# Mutating a nanobody against a molybdopterin synthase sulfur carrier

The target is the sulfur carrier subunit of molybdopterin synthase from Gemmataceae. The site lies across several of its strands and the neighbouring helices and loops.

Target sequence: MTQVLVHLRLFAVFRDTLGADLIPVELPAGSTVADLRQALYCRWPTLRNLLERSAIAINQEYASDNHVLSSGDEAALIPPVSGGQPFSPIP

Starting nanobody (VHH): QVQLQESGGGLVQPGGSLRLSCAASGDFDSIDFVGWYRQAPGHQRELVAVKSSSGTTAYTESVKGRFTISRDNARKMVYLQMNSLKPEDTAVYYCNALREIPVPGGIELYYYWGQGTQVTVSS

Predicted complex (target, then binder):
Amino acid sequence: MTQVLVHLRLFAVFRDTLGADLIPVELPAGSTVADLRQALYCRWPTLRNLLERSAIAINQEYASDNHVLSSGDEAALIPPVSGGQPFSPIP
Amino acid sequence: QVQLQESGGGLVQPGGSLRLSCAASGDFDSIDFVGWYRQAPGHQRELVAVKSSSGTTAYTESVKGRFTISRDNARKMVYLQMNSLKPEDTAVYYCNALREIPVPGGIELYYYWGQGTQVTVSS
């Protein structure tokens, strides 16, 4: 089975809760943002509610759950806006 | 517990090559990801390369095709081969290891870091 490896960038409550600002996540090739979200639910079930309400940006652009991941993609996990400073837009 | 020690940094001209080494002691076989990060003065630490225990690799875009991460489990070593070096690669490079431990309620993350080795690319 071929795998992809993405980098998960963490902000605010996610960074504080998990104790890291960047973590690797390995997923099967062909995995989407939806699959990434599901993998995170399984790894940290107590964060499920927050993960469901959070946005995911791939390489600094917000992505739909259908977006297919590639190795080396940076996935930013952005909690709801009232809870912190969001990822800065590209100039 | 894992301790990491980097070596192989130095001064190199643009276009040159360096090979960074990271010697691990302790329970290296339990490490799920190895990686290299770098930090230039006034900048936050950024990921350079990562490799999973299954062999999957990923690189930041600016180093793709120029840098290669490798892991030698028998010798407890992690390497970063850096080719076609550019002045913007100048930084302190850190070896990193991540262990994931299943616990009730999720997965705990244990990061291990080396002290860093300086790489300077200048004309």

Numbering is sequential along each chain and follows no antibody scheme. All structures and outcomes here come from computation, not experiment.

At the start, binder F33, L47, V50 and L98 cover a patch formed by target L5, H7, L22 and P24. In CDR2, S52, S54 and T56 hydrogen-bond to target E26, while CDR3 reaches target R43 and W44. Mutations always refer to the binder, and each candidate is built on the baseline, the best design so far.

## 1. F33Y + V50W + G106I

F33 in CDR1 and V50 in CDR2 both rest on target L5 and P24, while G106 in CDR3 grazes R43 and P45. With these mutations, predicted binding goes up, and they enter the baseline.

Y33 keeps the same partners, W50 spans target H7, L22, I23 and P24, and I106 meets L18 and W44. Binder G105 gains a backbone hydrogen bond to target T46, though binder L109 leaves W44. Burying more nonpolar surface probably helps, but no single mutation can be credited.

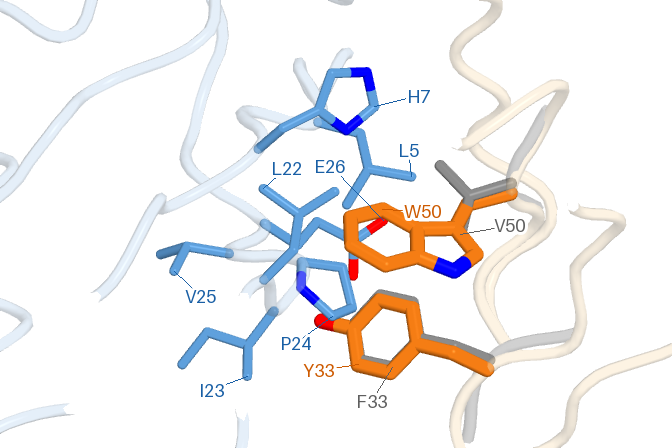
V50W and F33Y, with old side chains gray, new ones orange, and target residues including L5, H7, L22 and P24 blue. Dashes in these pictures mark polar contacts in a single prediction; the description keeps to bonds found in a majority of the models.

## 2. Y33K + I106A + I107V

Consider changing Y33, which lies on target L5 and P24, along with I106 on L18 and W44, and I107 on R43. This badly hurts predicted binding, so the baseline stays.

No reliable pose emerges. Putting a charge on a nonpolar patch while trimming two hydrophobic side chains is a plausible cause.

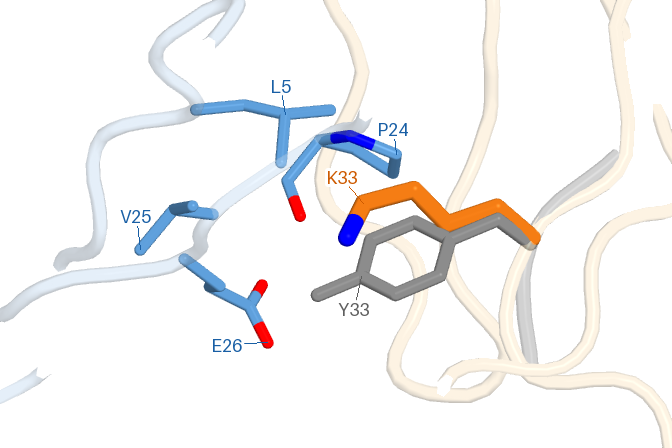
Y33K laid onto the earlier design's pose, beside target L5, P24, V25 and E26.

## 3. T56S + T57L + I107V

T56 contacts target Q3, V4, L5 and E26, T57 skims L5 and S71, and I107 leans on R43. According to the prediction, this variant binds worse than the baseline and is dropped.

S56 still bonds to target E26 but loses the packing, and L57 remains peripheral. V107 actually gains backbone hydrogen bonds to target R43 and W44, making the missing methyl at 56 the likelier cost.

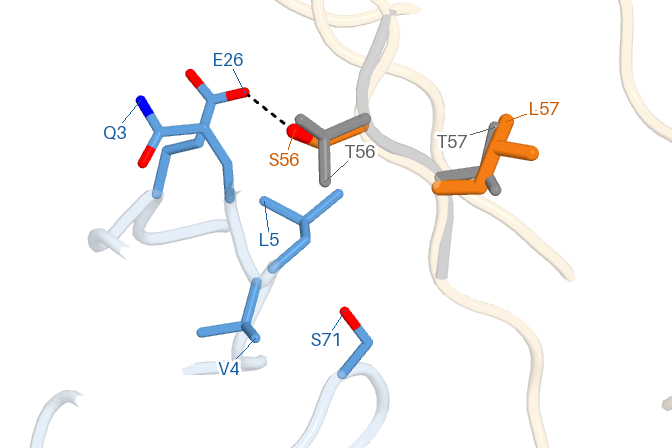
T56S and T57L beside target Q3, V4, L5, E26 and S71.

## 4. P104R + I107S

In CDR3, P104 has no stable contact and I107 sits against target R43. The variant shows improved predicted binding and becomes the baseline.

R104 only brushes target T46, S107 hydrogen-bonds to W44, and binder I106 now also reaches target L47. A small polar residue at 107 may let the loop settle better, although the two mutations are not separated.

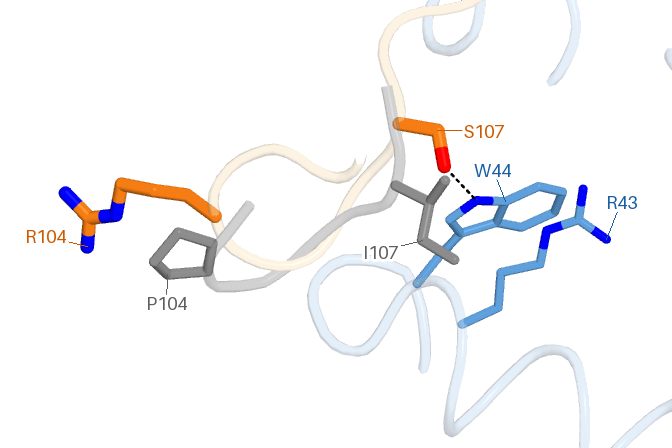
I107S and P104R with target R43 and W44.

## 5. Y59P + R104K

Y59 in CDR2 lies at the fringe of target G72, as R104 does at T46. Should the binder carry both mutations, its affinity is expected to rise, so both are kept.

Neither new side chain makes much contact, but binder A58 gains a backbone hydrogen bond to target H7. Proline may restrain the adjacent backbone in a suitable shape.

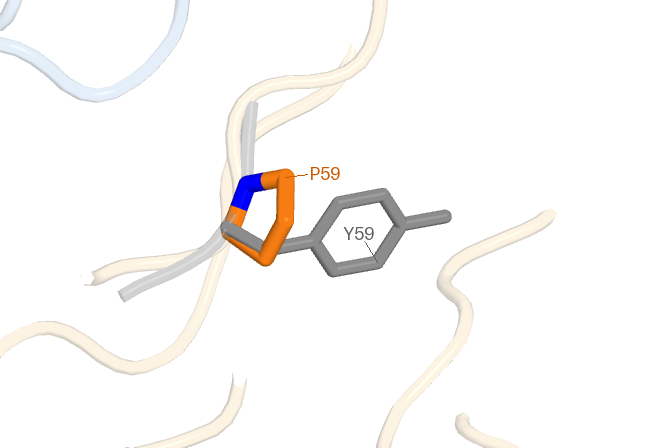
Y59P, with no target residue close enough to be drawn.

## 6. K51R + G105N

K51 in CDR2 grazes target L5, and G105 hydrogen-bonds through its backbone to T46. Mutating this pair disfavors modelled binding, and the baseline stands.

R51 stays marginal, while N105 lies against target P45 and T46 without those bonds. Glycine probably permits a close backbone approach that asparagine does not.

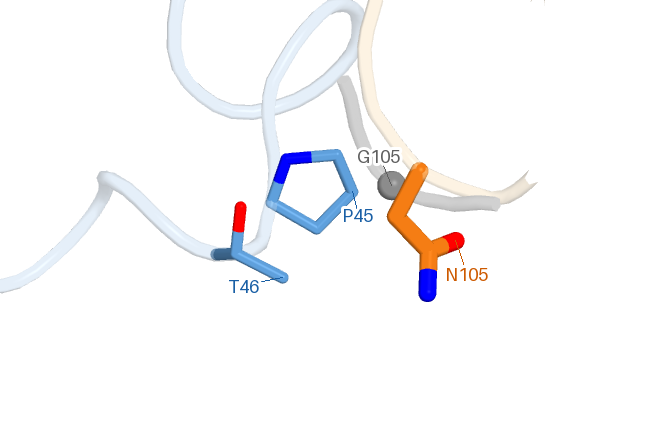
G105N beside target P45 and T46.

## 7. I106G + L109D

In CDR3, I106 nestles among target L18, W44 and L47, and L109 touches I23. What happens here is that predicted binding drops sharply, and neither mutation is kept.

The binder cannot be placed with confidence. The starting design also had G106, so the likely trouble is losing that side chain while adding a carboxylate near nonpolar target I23.

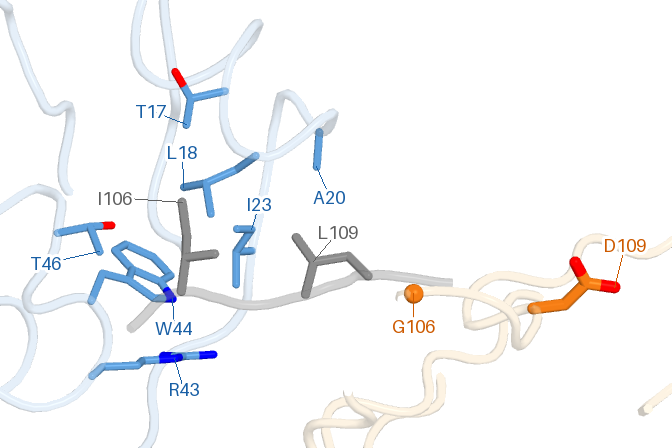
I106G and L109D laid onto the earlier design's pose, near target L18, I23 and W44.

## 8. D29S + K51I + L98I

Now take D29 in CDR1, which has no lasting contact, K51 at the edge of target L5, and L98 in CDR3, on P24. Mutating them helps predicted binding, and all three join the baseline.

Their own contacts are essentially unchanged, though binder T57 gains a backbone hydrogen bond to target S71. The effect may be indirect, and the contacts do not reveal which mutation matters.

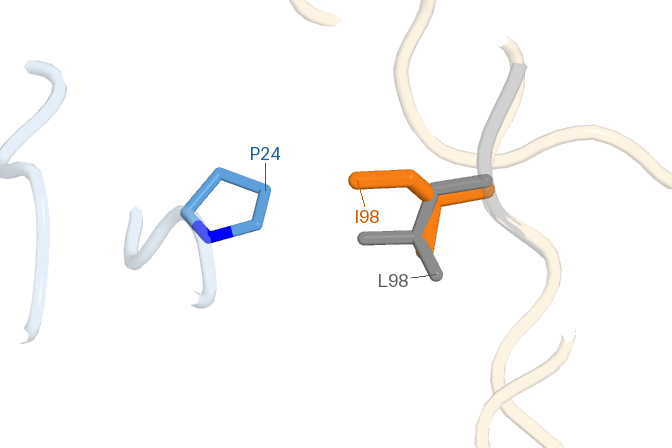
L98I beside target P24.

## 9. T56N + K104E + I106L

T56 covers target Q3, V4 and L5, K104 skims T46, and I106 contacts L18, W44 and L47. The prediction has this variant binding worse than the baseline, which is retained.

N56 keeps target Q3 and the E26 bond but loses V4 and L5. L106 trades target L18 for T17 and T46, E104 stays peripheral, and binder A58 leaves target S71. Both 56 and 106 may fit best with beta-branched side chains.

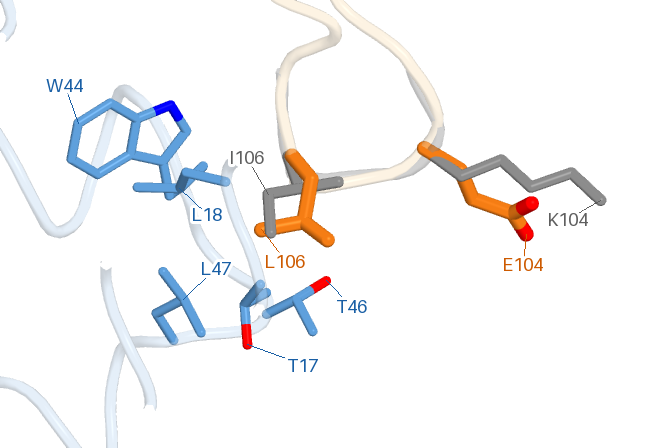
I106L and K104E with target T17, L18, W44, T46 and L47.

## 10. Y33L + I106L

Y33 rests on target L5 and P24, and I106 on L18, W44 and L47. This variant shows greatly reduced predicted binding and is set aside.

There is no trustworthy pose to inspect. Since candidate 9 held a pose with L106, suspicion falls on losing the aromatic ring at 33, alone or in combination.

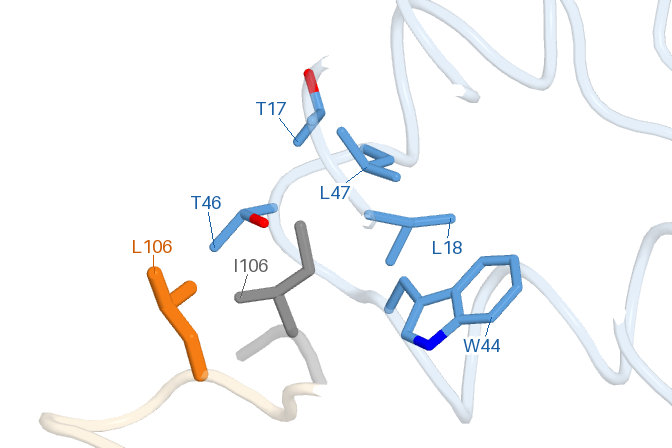
I106L laid onto the earlier design's pose, near target L18, W44 and L47.

## 11. A58T + S107L

A58 in CDR2 fits against target L5, H7 and S71, with its backbone bonded to H7, and S107 bonds to W44. Should the binder carry these mutations, its computed affinity falls steeply, so the baseline is unchanged.

The pose is uncertain. Threonine may crowd the space at 58, and leucine cannot make serine's side-chain hydrogen bond, although earlier designs accommodate isoleucine at 107.

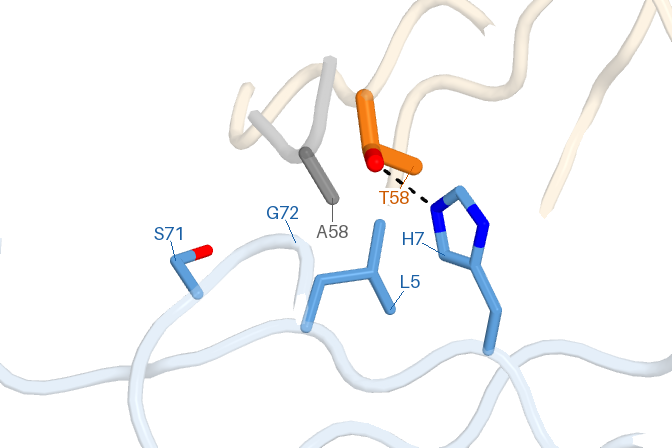
A58T among target L5, H7, S71 and G72.

## 12. T56I + L109I

T56 both packs against the target and bonds to its E26, while L109 by now only brushes L18, A20 and I23. These interface mutations disfavor predicted binding and are not carried forward.

I56 loses target E26 and L5, and binder T57 loses its bond to target S71. Those losses apparently outweigh closer packing by I109 and a new hydrogen bond from binder Y33 to E26.

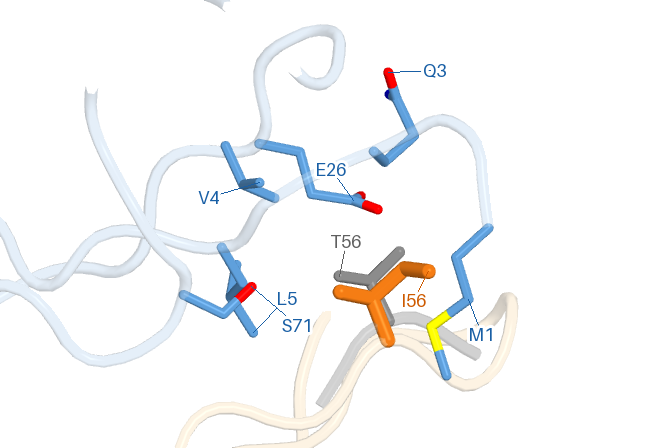
T56I near target Q3, V4, L5, E26 and S71.

## 13. S52T + I106E

S52 hydrogen-bonds to target E26, and I106 occupies the L18, W44 and L47 patch. With this pair, predicted binding goes down, and the baseline holds.

T52 keeps its bond and adds packing, E106 bonds to target T46, and binder S107 gains backbone bonds. However, E106 gives up target L18 and L47, and binder T56, A58 and K64 each lose a contact. The polar gains seem not to repay the lost hydrophobic packing.

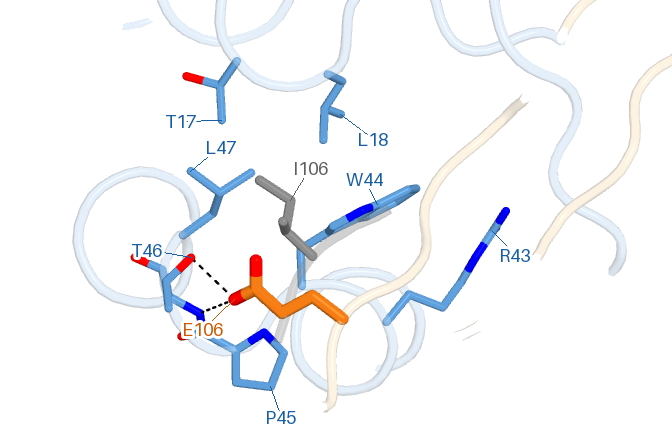
I106E near target L18, W44, P45, T46 and L47.

## 14. I51Y + P59T

Let's turn to I51 and P59, which lightly touch target L5, and H7 and G72, respectively. Changing them hurts predicted binding, so both stay as they are.

Y51 makes no stable contact and T59 remains marginal. The hydrogen bonds from binder A58 to target H7 and from binder K64 to target S71 disappear, which fits the idea that proline organizes this stretch.

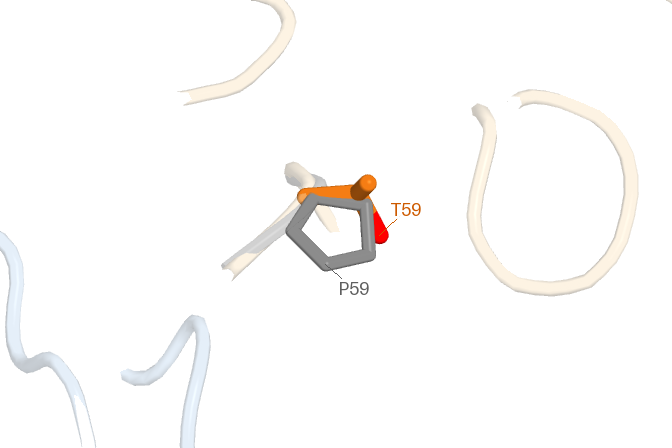
P59T, with no target residue near enough to be shown.

## 15. T56I + P59Y

T56 engages target Q3, V4, L5 and E26, and P59 grazes H7 and G72. According to the prediction, this variant binds far worse than the baseline, and it is discarded.

No dependable pose is found. Both I56 and Y59 appear separately in designs that hold a pose, so weakening CDR2 at two points may compound the damage.

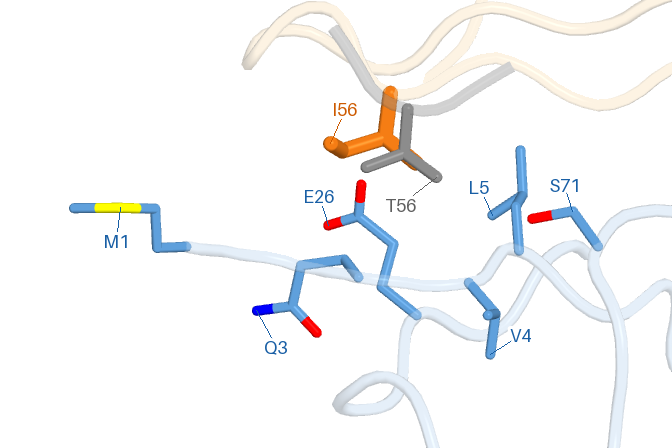
T56I alongside target Q3, V4, L5 and E26.

## 16. L109A + Y111R

L109 skims target L18, A20 and I23, while Y111 in CDR3 rests on A20 and bonds to the L22 backbone. The variant shows much weaker predicted binding and is not kept.

A109 has no steady partner, and R111 preserves the hydrogen bond but leaves target A20. Binder W50 also loses target L22 and I23, and binder A58 its packing on H7. The two original side chains may help seat the wider interface.

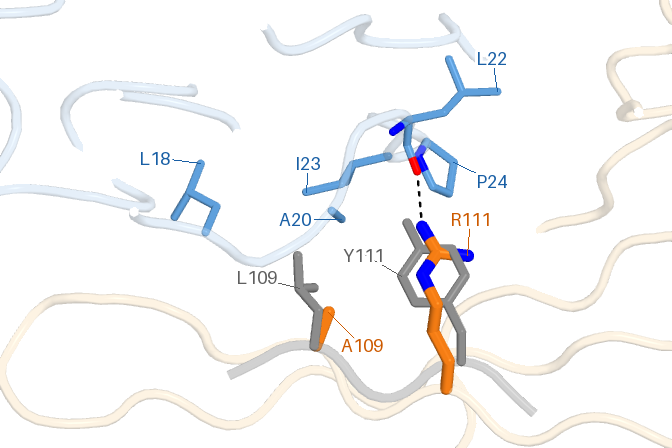
Y111R and L109A with target L18, A20, L22, I23 and P24.

## The resulting design and what the target wants

The best design is candidate 8, predicted to bind far better than the start, with a confidently modelled interface. It carries D29S + F33Y + V50W + K51I + Y59P + L98I + P104K + G106I + I107S.

Final sequence: QVQLQESGGGLVQPGGSLRLSCAASGDFSSIDYVGWYRQAPGHQRELVAWISSSGTTAPTESVKGRFTISRDNARKMVYLQMNSLKPEDTAVYYCNAIREIPVKGISELYYYWGQGTQVTVSS

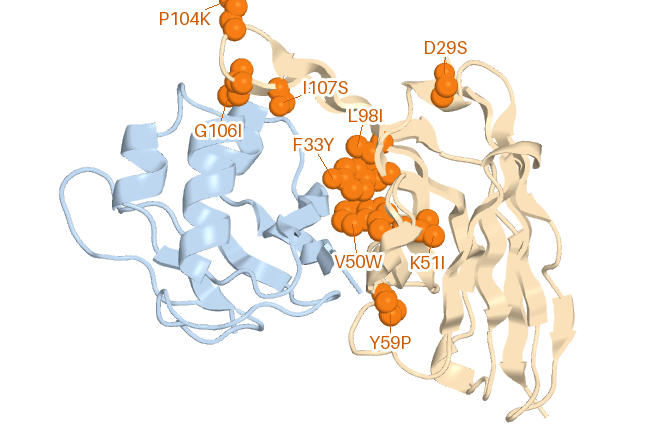
The whole final complex, with the target pale blue, the binder pale orange, and side chains that differ from the start as orange spheres.

The predictions favor covering two largely nonpolar patches, though every preference is inferred from mutations made in groups. Target L5, H7, L22 and P24 take the binder's aromatic Y33 and W50, flanked by its L47 and I98. Target L18, W44 and L47 take isoleucine at binder position 106. Nearby, binder Y111 covers target A20, with leucine retained at 109.

Around these patches, the predictions favor compact residues that support hydrogen bonds: binder S52, S54 and T56 to target E26, G105 to T46, S107 to W44, and A58, backed by P59, to H7. Binder E100 adds a salt bridge to target R43.

They argue against charge or lost bulk at 33, 106, 109 and 111, against enlarging 58, 105 or 107, and against replacing P59 or T56, whose hydroxyl and methyl both appear useful.